Target, a TetR family regulatory protein from Actinomycetes: MNEHAEGSSTRRKLLDAARSEFAENGIAGGRVNRIAERAGVNKERIYGYFGSKEKLFDAVIMEALTELGQAHPLTQETDLDEYIGAVFDFHRARPDLLRLLMWESLHYRKEDLPSDEARSQVYLDKVQSLAQLIGREADARTAISLFSLIGIAAWPSTVPQLLTMVTGGTEPAVDEATLRASIIELGKRAIGA

Starting binder, a nanobody: QVQLQESGGGLVQAGGSLRLSCAASGSISSNDSMGWYRQAPGKQREFVAISGGSIIVYAGSVKGRFTISRDNAKNTVYLQMNSLEPEDTAVYYCNVAKGYVEYWGQGTQVTVSA

This is the structural model for those sequences.
């Protein structure tokens, strides 16, 4: 009876299937037929809900970023050690989110990036929260600080082969706890906290 | 392919406890991610907890109240939910991520009455 409720479930199935397909194969390598098959629906539903493969990818990215943000919100009351640690841990456990961002970066030239006001607002809100947390203005320096902090927390999961090579000769060998503590320390120093 | 079966949902009074289980079929390594998400009516699905390798991550809203654990020999992940609140009412979904490919369960309803 309720096409709206069925439509919500179908839309969910498509987003979940698309996330896996795009994380594995990229935007260009992702195939609408495989997404539809994995979701168990007709491919026409993709165009009906999203309009295009690229818009489906944009929806996947926005959902992934929203999930991370909801799980580990950055507010003026946030413990910065806990925040950096949680972002690090999330990316270590779920490398698919970073892979989606890397595919986006490889696919779009800077001038061709899709406009997305909702996505931009998420980052503007985070910049404002960080500014309040560290007692600074929400200006370009704070925005670059946030960008750099996220990068430090994500880097070990972005290029794990490089991490392995850089740390492979140390004594004692670097374990995850030592890496995590070092990442938290570096992230705090990067923003002057 | 991986198939997931959740169990353990139900109705419980506020302050009570429930234990969710999710058994996975197929090949799952200890480094693959297994975890839990939830969706309340009218809201977006949100992250609850993930276990992968030696790493465990909790959403802030459940930290200290929920505990994820896994039995790798049985390809099963558990969510022990203590001190339940009405706001925890949702369909809870099991999630497995093998590399970049995700698998989802059908969900199990958890209802916490005041």

The site is mostly helical. Binder Y37 and E102 make polar contacts with target loop residue R94, binder I55 and V57 rest against target D89, and binder Y100 lies across target A23, E24, P95, D96 and R99. Numbering runs sequentially along each chain, without an antibody scheme.

Nothing here is measured: every structure and every effect on binding is a computed prediction. Each variant carries one replacement in the binder and is compared with the parent, the best design so far.

Does the variant with V to F at position 101 at least match the parent?

Result: No, it is predicted to fall far short. This CDR3 valine only grazes target S20, E24 and R38, and with phenylalanine no reliable binding pose emerges. The ring may be too bulky here. Valine stays.

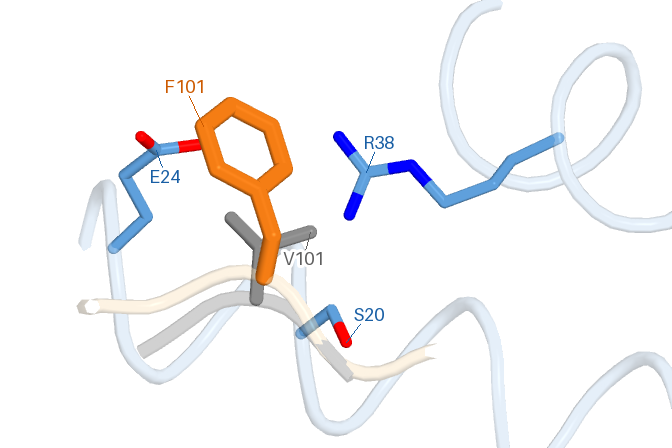
V to F at position 101, overlaid on the parent's pose near target S20, E24 and R38, with the old side chain gray, the new one orange and target residues blue. The close-ups each come from a single predicted structure, whose polar contacts are dashed; a bond that most other predictions lack is treated as absent in the text.

Does I to T at position 56 strengthen, weaken or preserve binding?

Result: Preserves it, by this estimate. The CDR2 isoleucine just brushes target D89, and threonine makes no lasting contact. Neighbouring binder I55 picks up target A93, without evident benefit. The parent is unchanged.

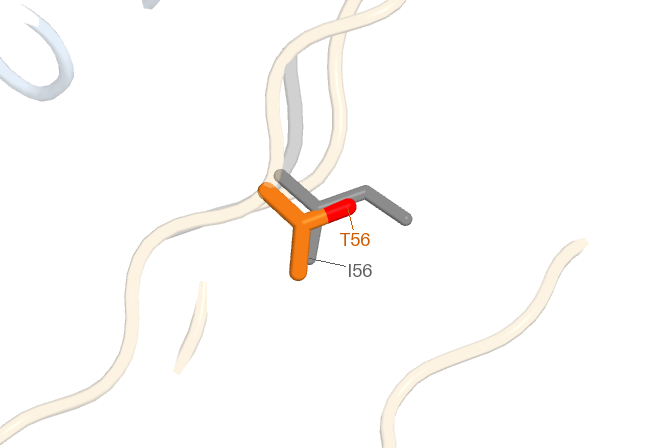
I to T at position 56, with no target residue close enough to draw.

With G to R at position 52, is the complex more or less stable?

Result: More stable, as modelled. Glycine has no side chain and makes no consistent contact from this CDR2 position. Arginine packs against target A93 and hydrogen-bonds to the backbone of target R92. Its length and terminal donors probably let it reach an otherwise unused carbonyl. This variant becomes the parent.

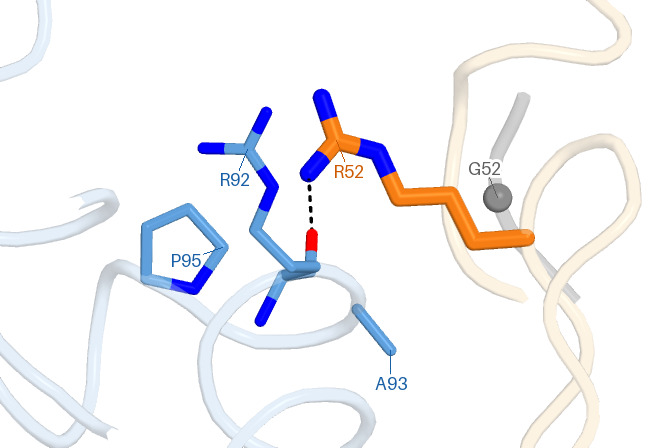
G to R at position 52, beside target R92, A93 and P95.

Does R to E at position 52 tighten or loosen the grip on the target?

Result: It is predicted to loosen it greatly. Arginine's hold on target R92 and A93 gives way to an uncertain pose. Glutamate might seem suited to a site near target arginines, but it cannot donate a hydrogen bond to a backbone carbonyl, which may matter more. Arginine stays.

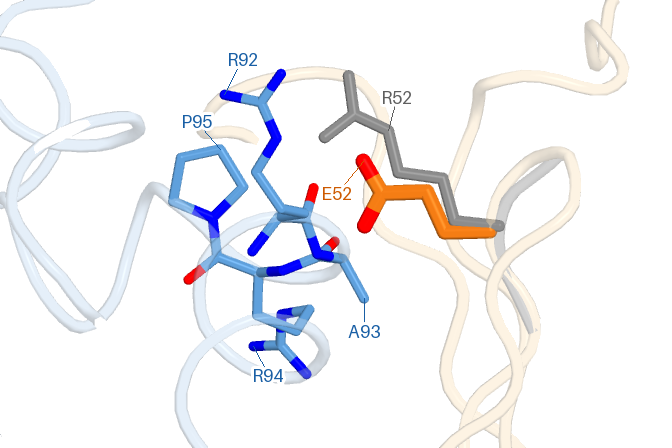
R to E at position 52, overlaid on the parent's pose near target R92, A93, R94 and P95.

Is the variant with R to Y at position 52 going to bind worse?

Result: Yes, worse, by prediction. Tyrosine lies against target R92 and A93 but lacks arginine's backbone hydrogen bond. Its rigid ring may be unable to aim the hydroxyl at that acceptor. The replacement is dropped.

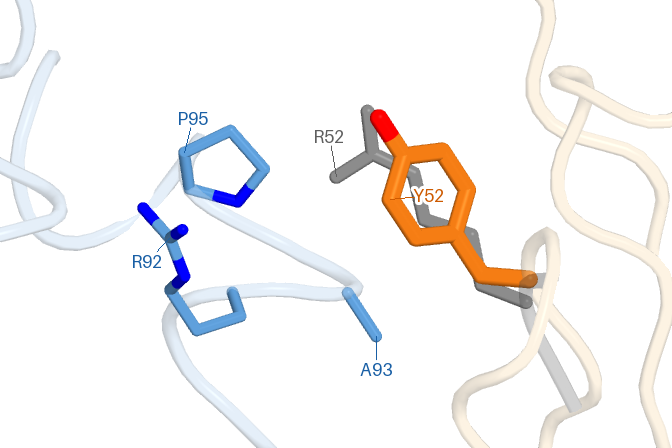
R to Y at position 52, beside target R92, A93 and P95.

Is the variant with R to Q at position 52 at least as good as the parent?

Result: No, its computed binding is far poorer. Arginine anchors on target R92 and A93, whereas glutamine yields no dependable pose. Glutamine can donate hydrogen bonds, so reach or positive charge may matter too. The parent stands.

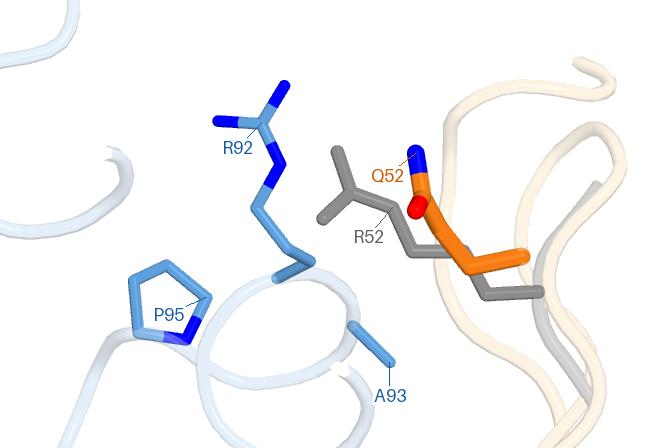
R to Q at position 52, with target R92, A93 and P95.

What is the best estimate for R to L at position 52: stronger, weaker or unchanged binding?

Result: Weaker, by this estimate. Leucine keeps the packing on target A93 but cannot hydrogen-bond to target R92. A new contact between binder A59 and target A71 evidently does not compensate, and arginine is retained.

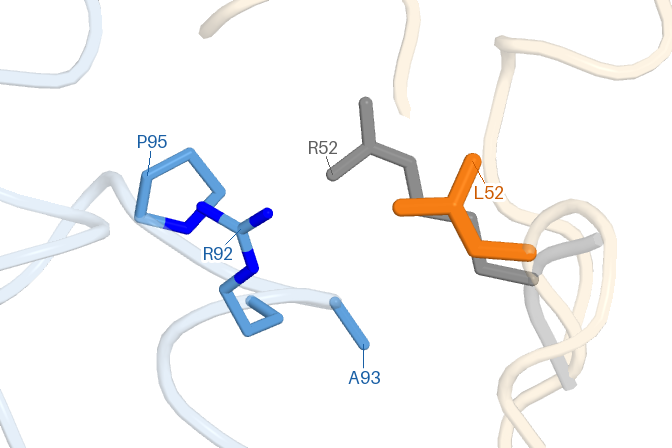
R to L at position 52, beside target R92, A93 and P95.

If S to L at position 33 goes in, is the complex more or less stable?

Result: About equally stable, in the prediction. This CDR1 serine lightly touches target A93 and R94, while leucine packs on R94. Binder F47 and G60 also gain backbone hydrogen bonds with target Q70, and F47 packs against it. The position seems to tolerate a larger nonpolar group, but the extra contacts bring no clear advantage. Serine stays.

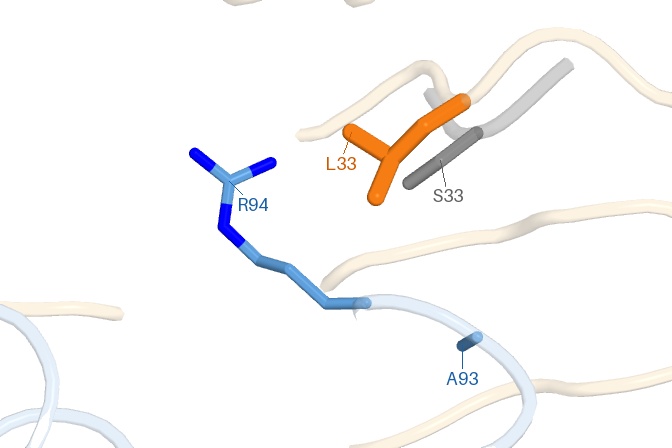
S to L at position 33, beside target A93 and R94.

Would A to Q at position 97 tighten or loosen the grip?

Result: Tighten it, as computed. In the parent, this CDR3 alanine hardly reaches target R94. Glutamine packs against and hydrogen-bonds to both target R94 and D96. Its neutral amide can accept and donate, which plausibly suits a patch carrying both charges. This variant, with R52 and Q97, becomes the parent.

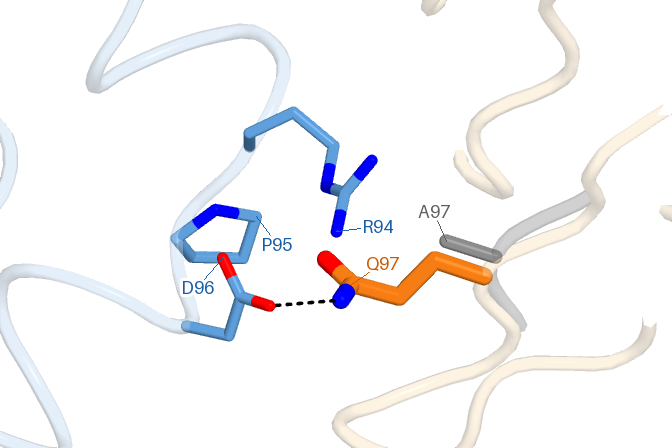
A to Q at position 97, beside target R94, P95 and D96.

Will the variant with V to I at position 101 bind worse?

Result: No, it is expected to bind about equally. Valine in this parent packs on target S20 and E24, and isoleucine does the same. There appears to be room for one more carbon, though perhaps not for phenylalanine's ring. Valine is kept.

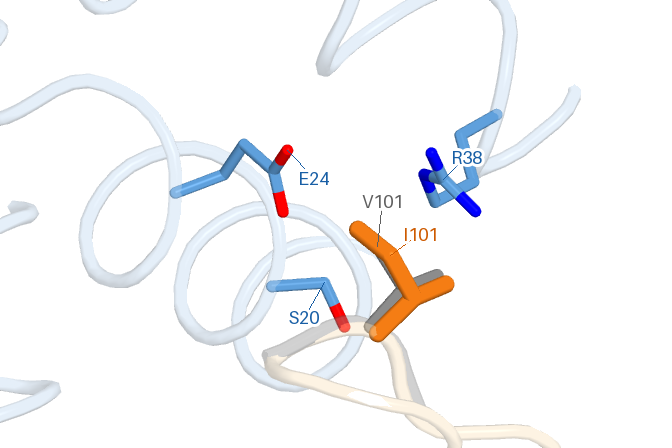
V to I at position 101, beside target S20, E24 and R38.

Does the variant with R to I at position 52 measure up to the parent?

Result: No, it is predicted to be far weaker. Isoleucine still meets target A93 but loses the hydrogen bond to target R92, although binder Y100 gains one to target R99. The contacts do not explain why the penalty is so large when leucine's is more moderate. Arginine stays.

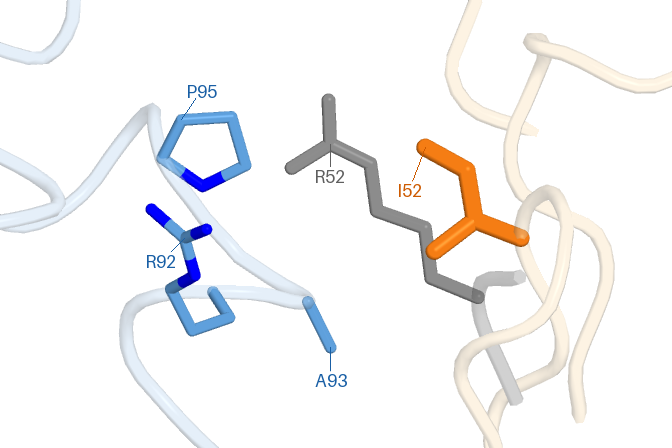
R to I at position 52, beside target R92, A93 and P95.

With Q97 now in the parent, does R to Y at position 52 strengthen, weaken or preserve binding?

Result: Weakens it, by this estimate. Tyrosine again packs on target R92 and A93 without the backbone hydrogen bond. The same outcome in two parents suggests that packing alone cannot replace what arginine provides. The parent is unchanged.

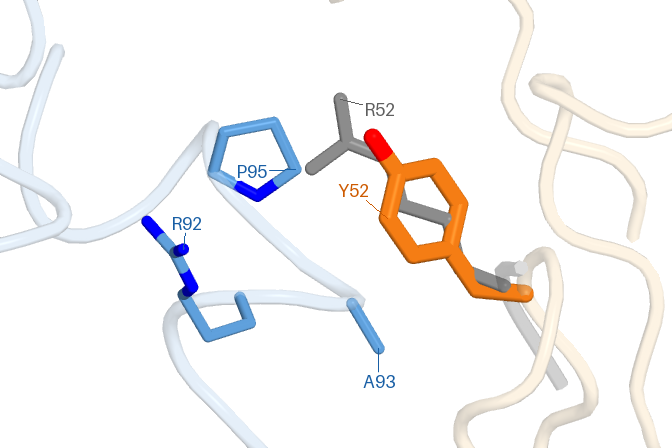
R to Y at position 52, shown with target R92, A93 and P95.

Does I to S at position 56 make the complex more or less stable?

Result: It is modelled as about equally stable. Neither isoleucine nor serine holds a contact with the target. Together with the threonine variant, this suggests that the side chain contributes little to the interface. Isoleucine remains.

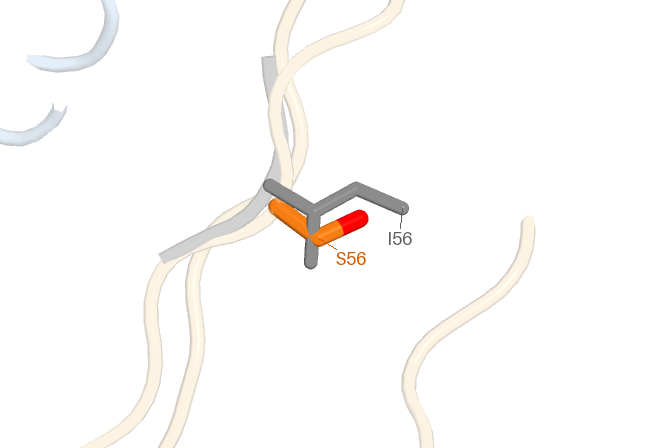
I to S at position 56, with no target residue near enough to show.

Does S to D at position 33 tighten or loosen the grip?

Result: The prediction is a much looser grip. Serine sits at the edge of target A93 and R94, and aspartate leaves no trustworthy pose. Target R94 already pairs with binder E102, so another carboxylate may lose its surrounding water without finding a good partner. The replacement is dropped.

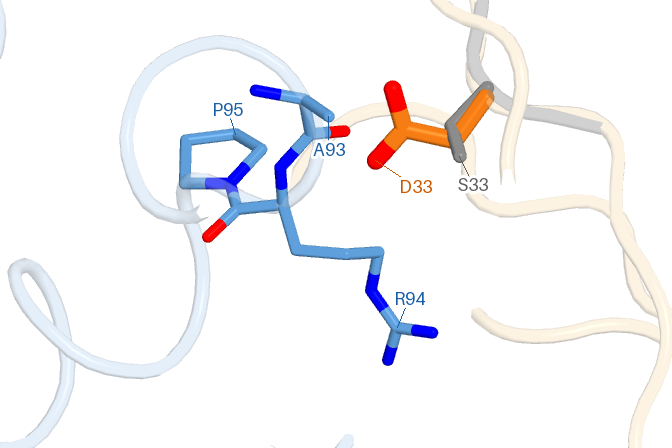
S to D at position 33, overlaid on the parent's pose near target A93, R94 and P95.

Is the variant with S to E at position 33 going to bind worse?

Result: Yes, far worse, as computed. Serine's light contact with target A93 and R94 again gives way to an unresolved pose. Both acids fare badly where leucine is tolerated, which points to charge more than size. Serine stays.

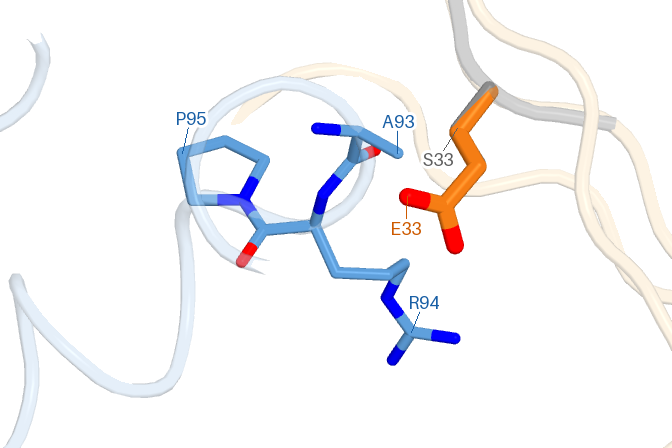
S to E at position 33, overlaid on the parent's pose near target A93, R94 and P95.

Does the variant with V to S at position 57 at least equal the parent?

Result: Yes, and it is predicted to surpass it. This CDR2 valine packs on target D89 and F90, while serine keeps only D89. Binder I55 gains contact with target A93, and binder N95 forms a hydrogen bond to target R94 as binder Q97 lets go of that residue. A smaller, polar side chain may sit more comfortably beside the aspartate and let the interface settle, though the contacts do not single out a cause. The replacement is kept.

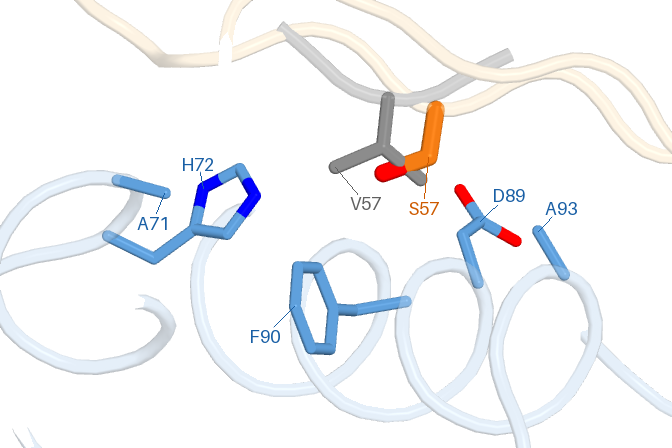
V to S at position 57, with target A71, H72, D89, F90 and A93.

The best design combines G to R at position 52, A to Q at position 97 and V to S at position 57. It has a confidently modelled interface and is predicted to bind far better than the starting nanobody.

Final binder: QVQLQESGGGLVQAGGSLRLSCAASGSISSNDSMGWYRQAPGKQREFVAISRGSIISYAGSVKGRFTISRDNAKNTVYLQMNSLEPEDTAVYYCNVQKGYVEYWGQGTQVTVSA

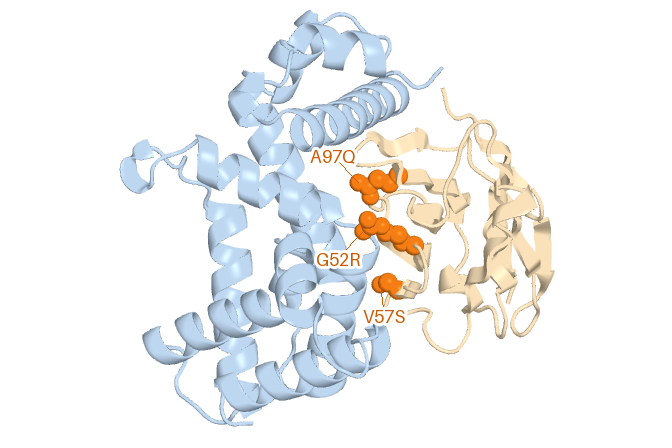
The whole final complex, with the target pale blue, the binder pale orange and the side chains that differ from the start as orange spheres.

For this target, the predictions favor well-placed polar contacts along its stretch from D89 to D96. Binder position 52 does best with arginine, which reaches the backbone of target R92. Position 97 suits glutamine, whose amide bonds to target D96, and position 57 suits a small, polar serine beside target D89.

Around these, binder Y37, I50, N95 and E102 engage target R94, binder F47 and G60 hold target A71, binder R45 and W104 meet target D16, and binder Y100 spans target A23, E24, P95, D96 and R99. None of these is varied, so their importance is inferred from contacts alone.

The predictions also favor valine or isoleucine at binder position 101 and an uncharged residue at 33, while 56 tolerates small polar side chains. They argue against phenylalanine at 101, acids at 33, and exchanging the arginine at 52 for glutamate, glutamine, tyrosine, leucine or isoleucine.